Designing a minibinder against a Roseitalea porphyridii N-acetyltransferase

A leucine in one of the target's loops is the landmark of this site, with several binder side chains gathered around it. The target is an N-acetyltransferase from Roseitalea porphyridii, and the binder is a helical protein of 81 residues. Every structure here is a model, and every effect on binding is predicted from those models, not measured.

Target sequence: MVDVASLPIAREEYDGKGRYLIAAPGGATAEMSYSRVNDGLIIIDHTEVPDAFRGTGTGRRLLDQLIADARAANTRIVPLCPFAKAQFDRHPEWVDLLETRVRVKPKPER

Starting binder: QRHLNPFEQRMLRFLRRAIRVLFRMMGFPDIQIESDAALPLDDAAKLMKSAVKNAPDTPESRRIKREFERYQAEAARRAAQ

Predicted structure:
Amino acid sequence: MVDVASLPIAREEYDGKGRYLIAAPGGATAEMSYSRVNDGLIIIDHTEVPDAFRGTGTGRRLLDQLIADARAANTRIVPLCPFAKAQFDRHPEWVDLLETRVRVKPKPER
Amino acid sequence: QRHLNPFEQRMLRFLRRAIRVLFRMMGFPDIQIESDAALPLDDAAKLMKSAVKNAPDTPESRRIKREFERYQAEAARRAAQ
């Protein structure tokens, strides 16, 4: 009935937690939630796509919007949730967005 | 990380080791965990909270979670003083 691909994606962030969401008429909500570690780093914690959205590519739409925003903001991502992890594994072109920690010797502090 | 007291130093050492173990359990390459930037204690704690929520439920991850909870309880006690 409703074309879910045309429903808008909203983003909320409060007190270091955020989500991307699509709300359908009738109350079903698809979401991808994240934790903000700092201005340049987020962790994708959870993805929930209810049955009302099954087969519509909605999880991928949420991730694509998160990725676009991260690129625009120069934000790195730790994709911990299983859906996001699997998508990053399948997309080597996103490797520049992954948070990588290369060990370097710290400068001494006095 | 400069001027961490001894408790904070112990907690950060635990967090750095624990995060690596949990990330490996979740299938992340070691390169994804290592970076050029030092990980401050508060940032490491936020990362750890997310890691414990997402790690597989194993005897090792349960031991790590319990130890993290003990550190959090001690940190709360010190902050109340």

That leucine is target L80, which meets binder F23, M26, F28 and N54. The binder's third helix lies along target V37, N38, I43 and D45.

1. With S to E at position 35 and D to E at position 43, the binder is predicted to perform like the starting design. Position 35 stays clear of the target, while binder E43 keeps the contact with target V37 and the hydrogen bond to N38. The pose shifts, and neither substitution is kept.

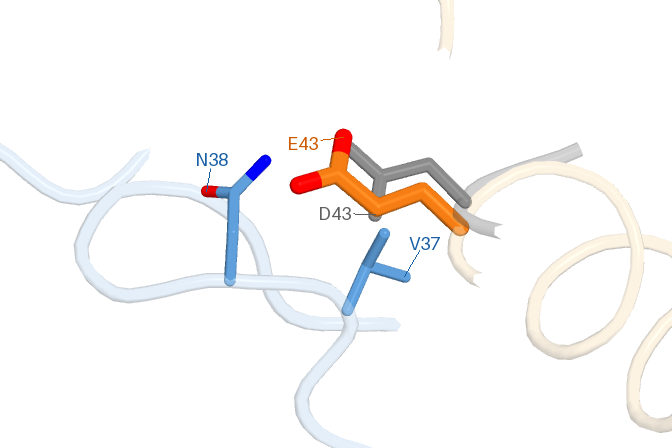
D to E at position 43 beside target V37 and N38, with the old side chain gray, the new one orange and target residues blue. Dashes in these pictures mark polar contacts in a single prediction; the text follows the consensus of the predictions, so the two can differ.

2. L to D at position 47 with K to V at position 53 yields a far weaker predicted grip, and no reliable docking. Binder L47 had rested against target I43, and K53 sat near the like charge of target K17. Putting a carboxylate against a hydrophobic surface is the likelier problem, though the substitutions are not separated.

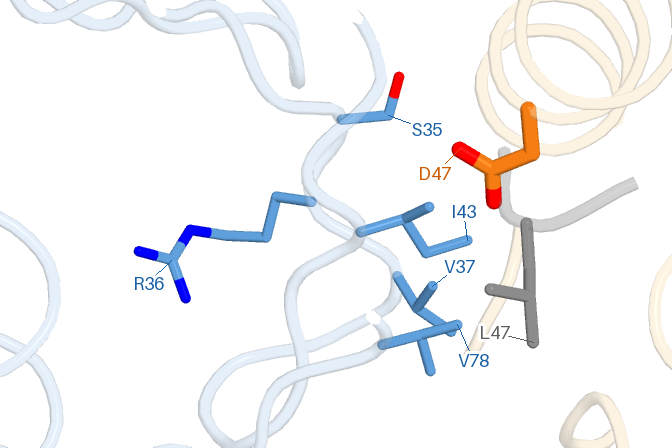
L to D at position 47, with target V37, I43 and V78.

3. If G to E at position 27 is applied, predicted binding stays flat. This loop residue hydrogen bonds to target K85 through its backbone, which glutamate does equally well. The glycine stays.

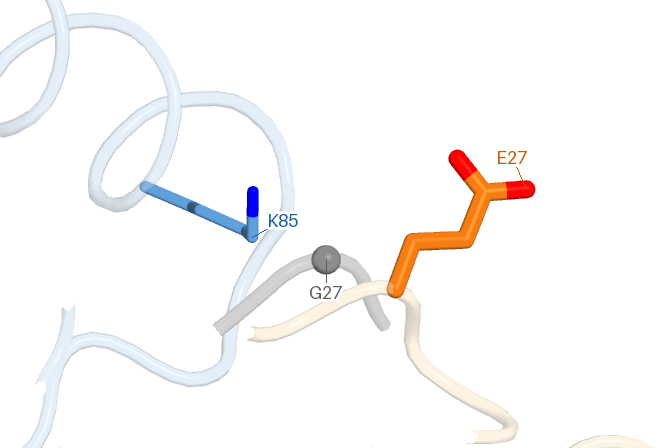
G to E at position 27, with target K85.

4. E to Y at position 34 is expected to be neutral for binding. This second-helix position trades target R103 for T100. Binder N54 gains a hydrogen bond to target D45, while F28 loses target P79, and the changes may cancel out.

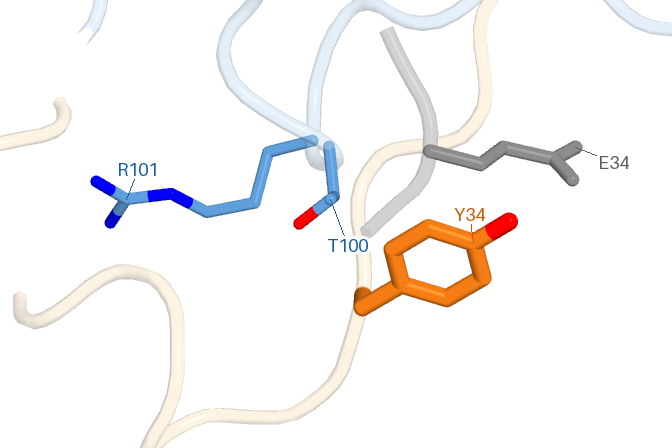
E to Y at position 34 near target T100 and R101, with the old binder laid onto the new pose.

5. The mutant with S to A at position 35 and L to I at position 47 is computed to bind more strongly than the starting design. Position 35 still makes no lasting contact, and binder I47 meets target I43 as leucine did, so the contacts do not explain the gain. Alanine may steady the helix, or isoleucine may fit better. Both are carried forward in the best design so far.

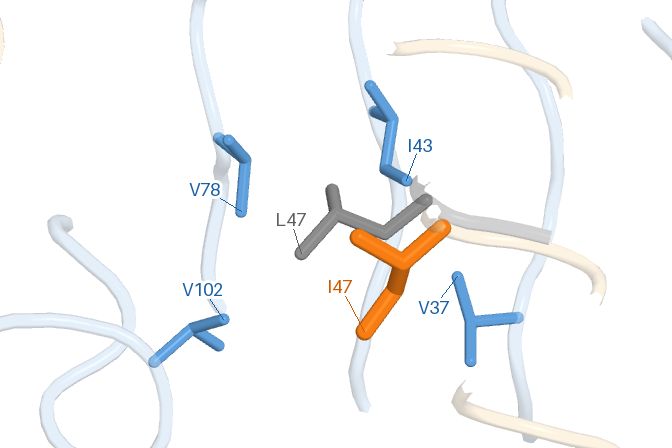
L to I at position 47, with target V37, I43 and V78.

6. The mutant with I to T at position 47 and S to T at position 50 is predicted to bind worse. Both threonines touch target I43, but T47 offers less hydrophobic surface. Binder T50 keeps serine's hydrogen bond to target S35 and loses the one to D45, and the pose moves. Either substitution could be responsible.

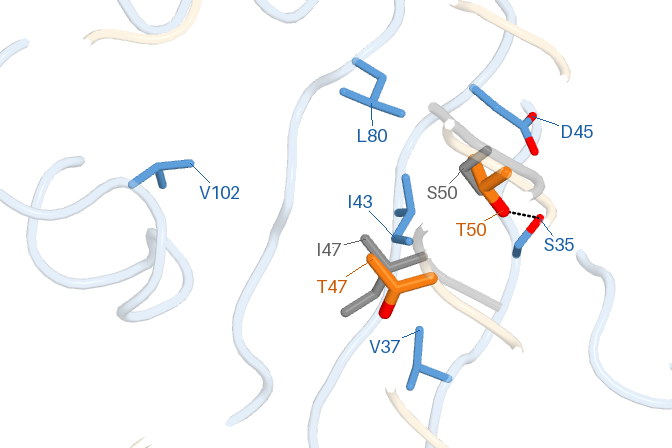
I to T at position 47 and S to T at position 50, with target S35, I43 and D45.

7. With N to D at position 54, the binder is predicted to fall far below the best design so far. The asparagine had hydrogen bonded to the backbone of target D45 and leaned on L80, whereas the mutant finds no dependable pose. Aspartate has nearly the same shape, but cannot donate a side-chain hydrogen bond and would probably repel target D45.

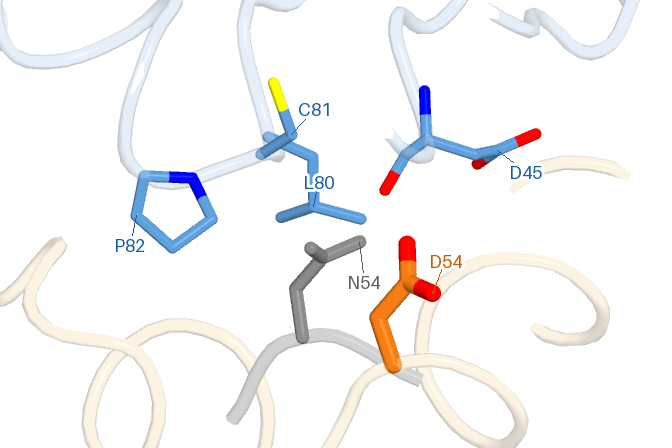
N to D at position 54, with target D45 and L80.

8. D to M at position 43 yields a binder expected to hold the target less firmly. Methionine still touches target V37 but drops the hydrogen bond to N38. Binder G27 also loses its bond to target K85, and binder S50 lets go of target S35 and I43. The polar link to N38 may help seat the whole binder.

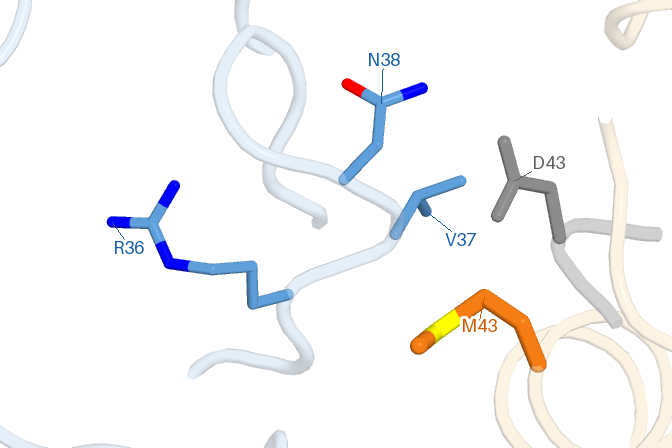
D to M at position 43, with target V37 and N38.

9. If D to E at position 43 is applied alone, predicted binding holds level. Glutamate keeps both the contact with target V37 and the hydrogen bond to N38. Set beside methionine, this suggests that the carboxylate matters more than side-chain length. The aspartate stays.

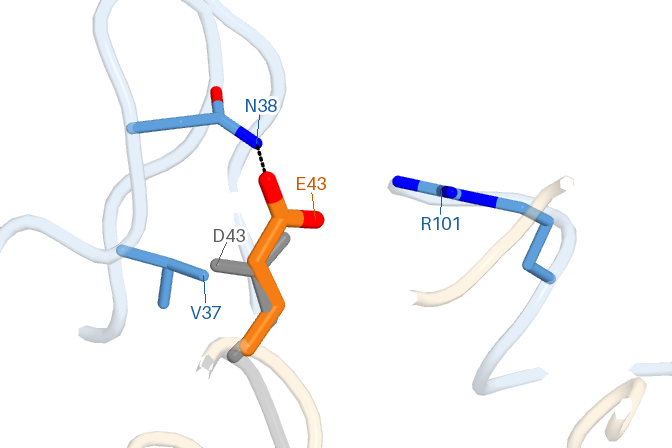
D to E at position 43, with target V37, N38 and R101.

10. I to Y at position 19 is expected to be detrimental to binding. Neither side chain makes lasting contact with the target, yet the pose shifts. Binder I31 gains target T100, but D43 loses its bond to target N38 and K46 releases target V37. The ring may disturb how the binder's own helices fit together.

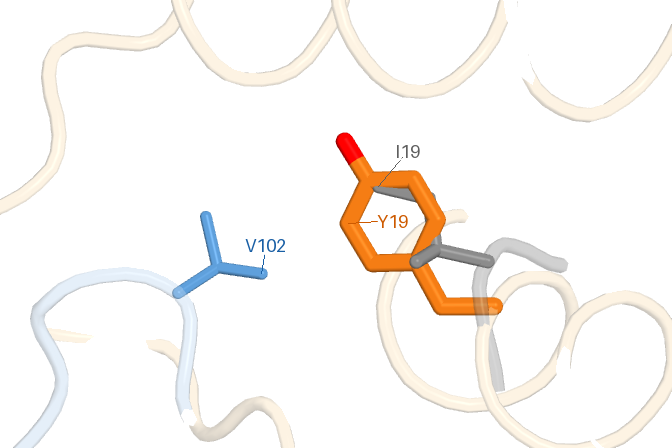
I to Y at position 19, with target V102.

11. The mutant with F to A at position 23 and D to E at position 30 is computed to bind far more weakly, with no trustworthy placement. Binder F23 had covered target V78, L80 and V102, while D30 only grazed target R103. Removing the ring from that hydrophobic patch is the more plausible cause.

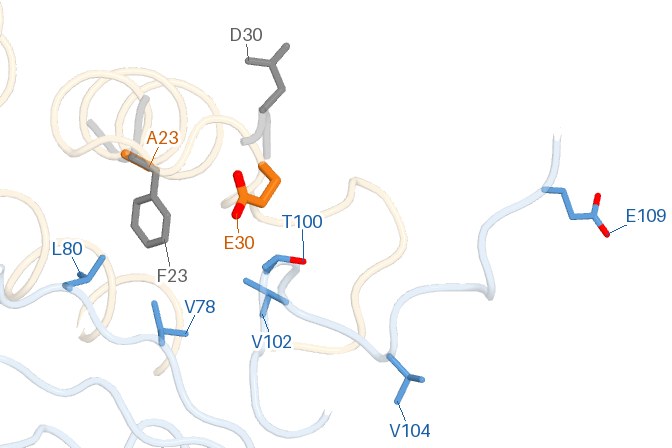
F to A at position 23 and D to E at position 30, with target V78, L80 and V102.

12. The mutant with D to Y at position 30 is predicted to bind about as well as the best design so far. A glancing contact with target R103 becomes one with K105, and binder E34 picks up R103. Position 30 seems too peripheral for its charge or size to matter much.

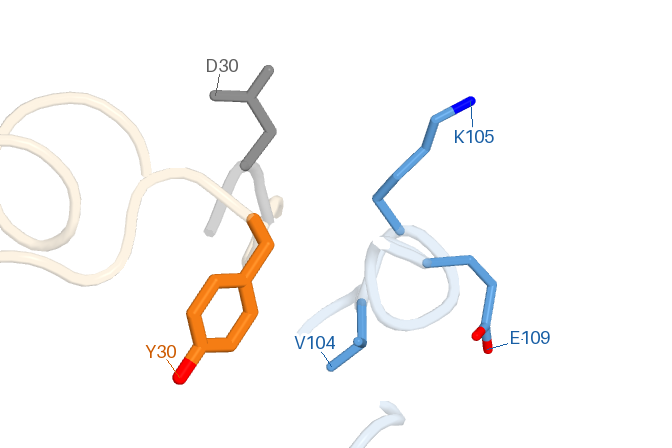
D to Y at position 30, with target V104, K105 and E109.

13. With R to K at position 24, predicted performance is unchanged. Both side chains are positive, and neither settles against the target. The arginine stays.

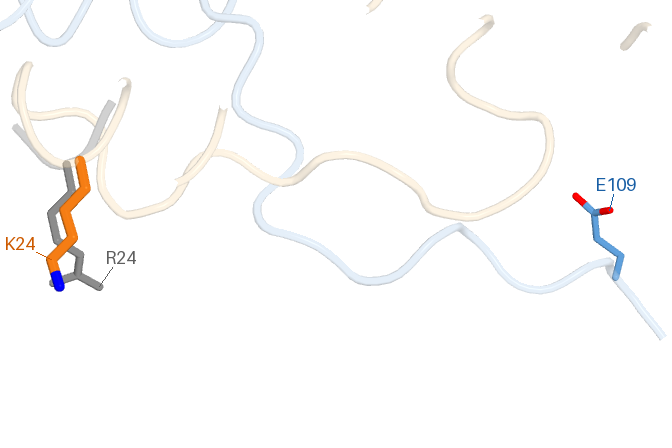
R to K at position 24, with target E109.

14. F to G at position 28 yields a looser predicted grip. The ring had reached from the binder's loop to target L80 and the side chain of K85, and glycine touches neither. Lost hydrophobic cover is the likely cost, perhaps along with a floppier loop.

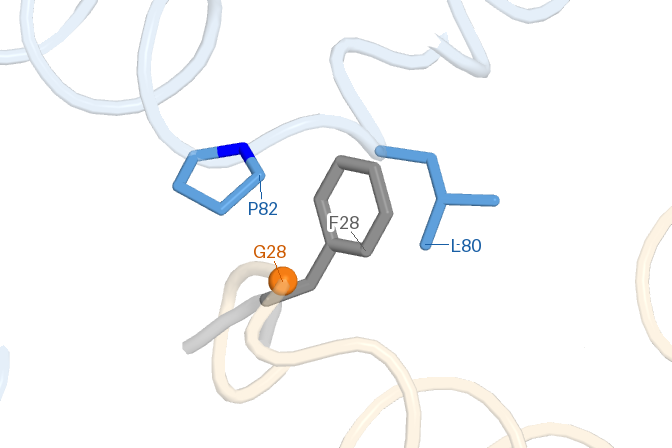
F to G at position 28 near target L80 and P82, with the old binder laid onto the new pose.

15. If F to T at position 23 and M to F at position 26 are applied, predicted binding drops steeply and the docking becomes uncertain. Both original residues lay against target L80, with F23 also spanning V78 and V102. This second loss without F23 points to a need for its ring, although each time another substitution comes along.

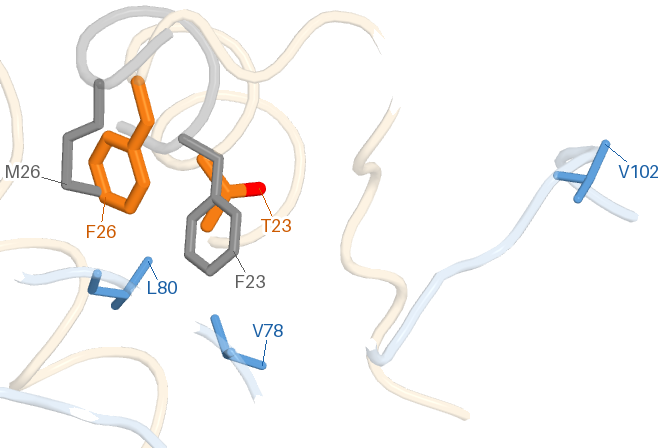
F to T at position 23 and M to F at position 26, with target V78, L80 and V102.

16. D to E at position 30 with I to V at position 31 is expected to be neutral. Binder E30 just brushes target T100 and R101, and position 31 exchanges target V102, R103 and V104 for T100. Since E30 is tolerated here, the loss in mutant 11 more probably comes from removing F23.

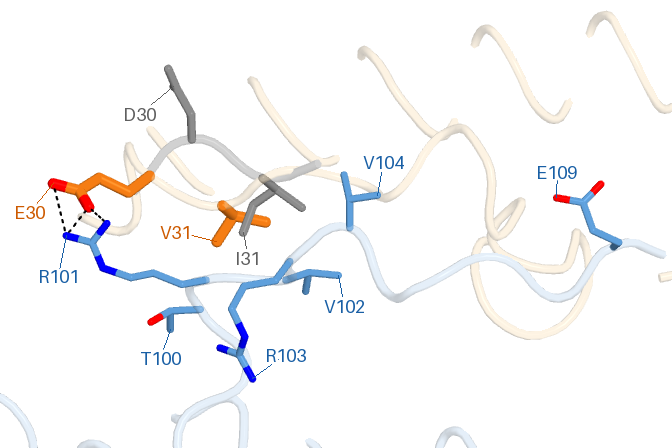
D to E at position 30 and I to V at position 31, with target T100 through V104.

17. The mutant with I to H at position 19 is computed to bind far more weakly. Position 19 again has no lasting target contact, but the pose moves and binder K46 loses its hydrogen bond to the backbone of target V37. As with tyrosine, a polar ring may upset the binder's internal fit, though the contacts do not account for so large a drop.

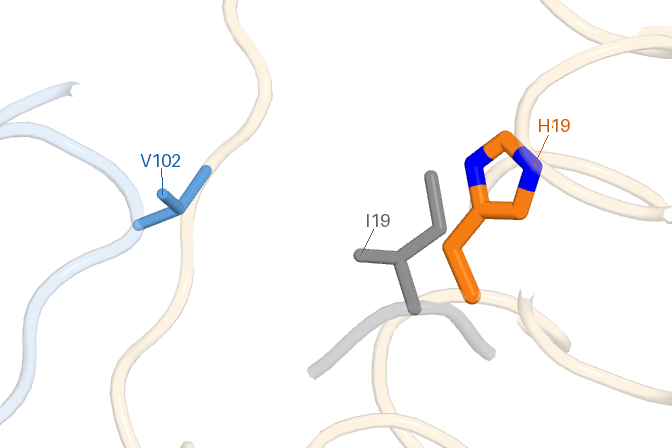
I to H at position 19, with target V102.

18. The mutant with I to A at position 31 is predicted to bind far better. Alanine gives up isoleucine's contacts with target V102, R103 and V104, and the binder resettles. Its Q32 now meets target L98 and its L39 meets target L41, while its S50 loses the bond to target S35. Isoleucine may have obstructed a better fit, which the smaller trim to valine apparently does not unlock. This becomes the best design so far.

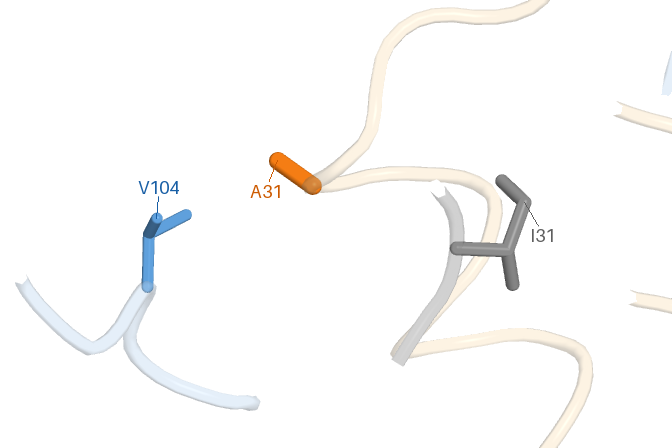
I to A at position 31 near target V104, with the old binder laid onto the new pose.

19. With D to Y at position 36, the binder is predicted to outperform the best design so far. A salt bridge to target R76 gives way to a ring resting on target V78. Binder A35 also gains target E99, and I47 gains target V37. The added hydrophobic contact seems to outweigh the lost charge pair, and the substitution is kept.

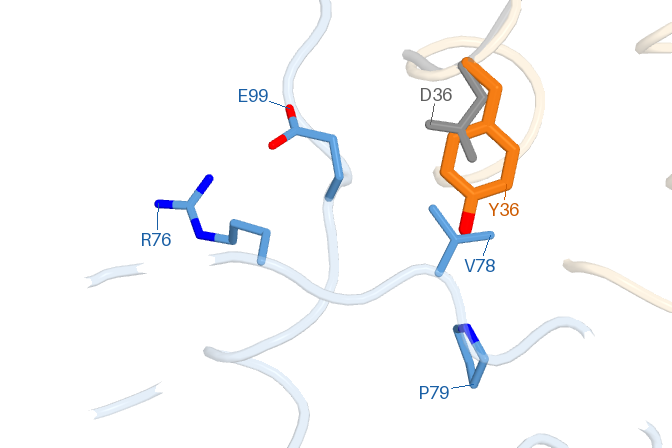
D to Y at position 36, with target R76, V78, P79 and E99.

Mutant 19 is the best design overall, carrying A31, A35, Y36 and I47. Its modelled interface is confident, and it is predicted to bind far better than the start.

Final binder: QRHLNPFEQRMLRFLRRAIRVLFRMMGFPDAQIEAYAALPLDDAAKIMKSAVKNAPDTPESRRIKREFERYQAEAARRAAQ

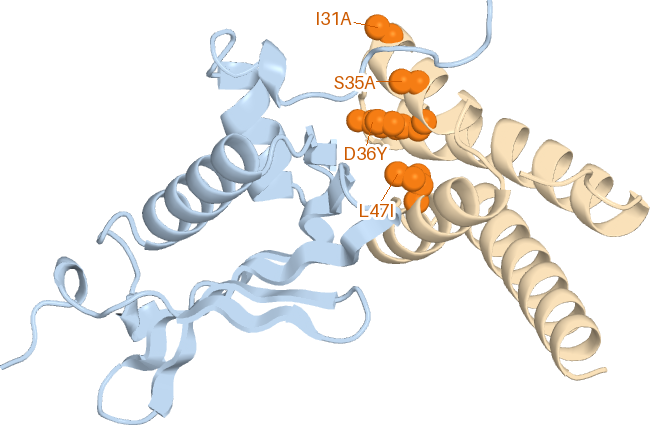
The final complex, with the target pale blue, the binder pale orange and side chains that differ from the start as orange spheres.

The predictions favor large hydrophobic side chains over target V78 and L80, supplied by binder F23, F28 and Y36, with M26 alongside. On the third helix, they favor a hydrophobic residue at 47 against target V37 and I43, and aspartate or glutamate at 43 to bond with target N38. Near target D45, they favor keeping binder S50 and the neutral amide of N54. They also favor alanine at binder position 31 and retaining I19, even though neither touches the target steadily. Binder positions 24, 27, 30 and 34 tolerate the substitutions tried. The changes predicted to be worth avoiding are a negative charge at 54 or probably 47, small residues at 23 or 28, loss of the hydrogen bond at 43, and polar rings at 19.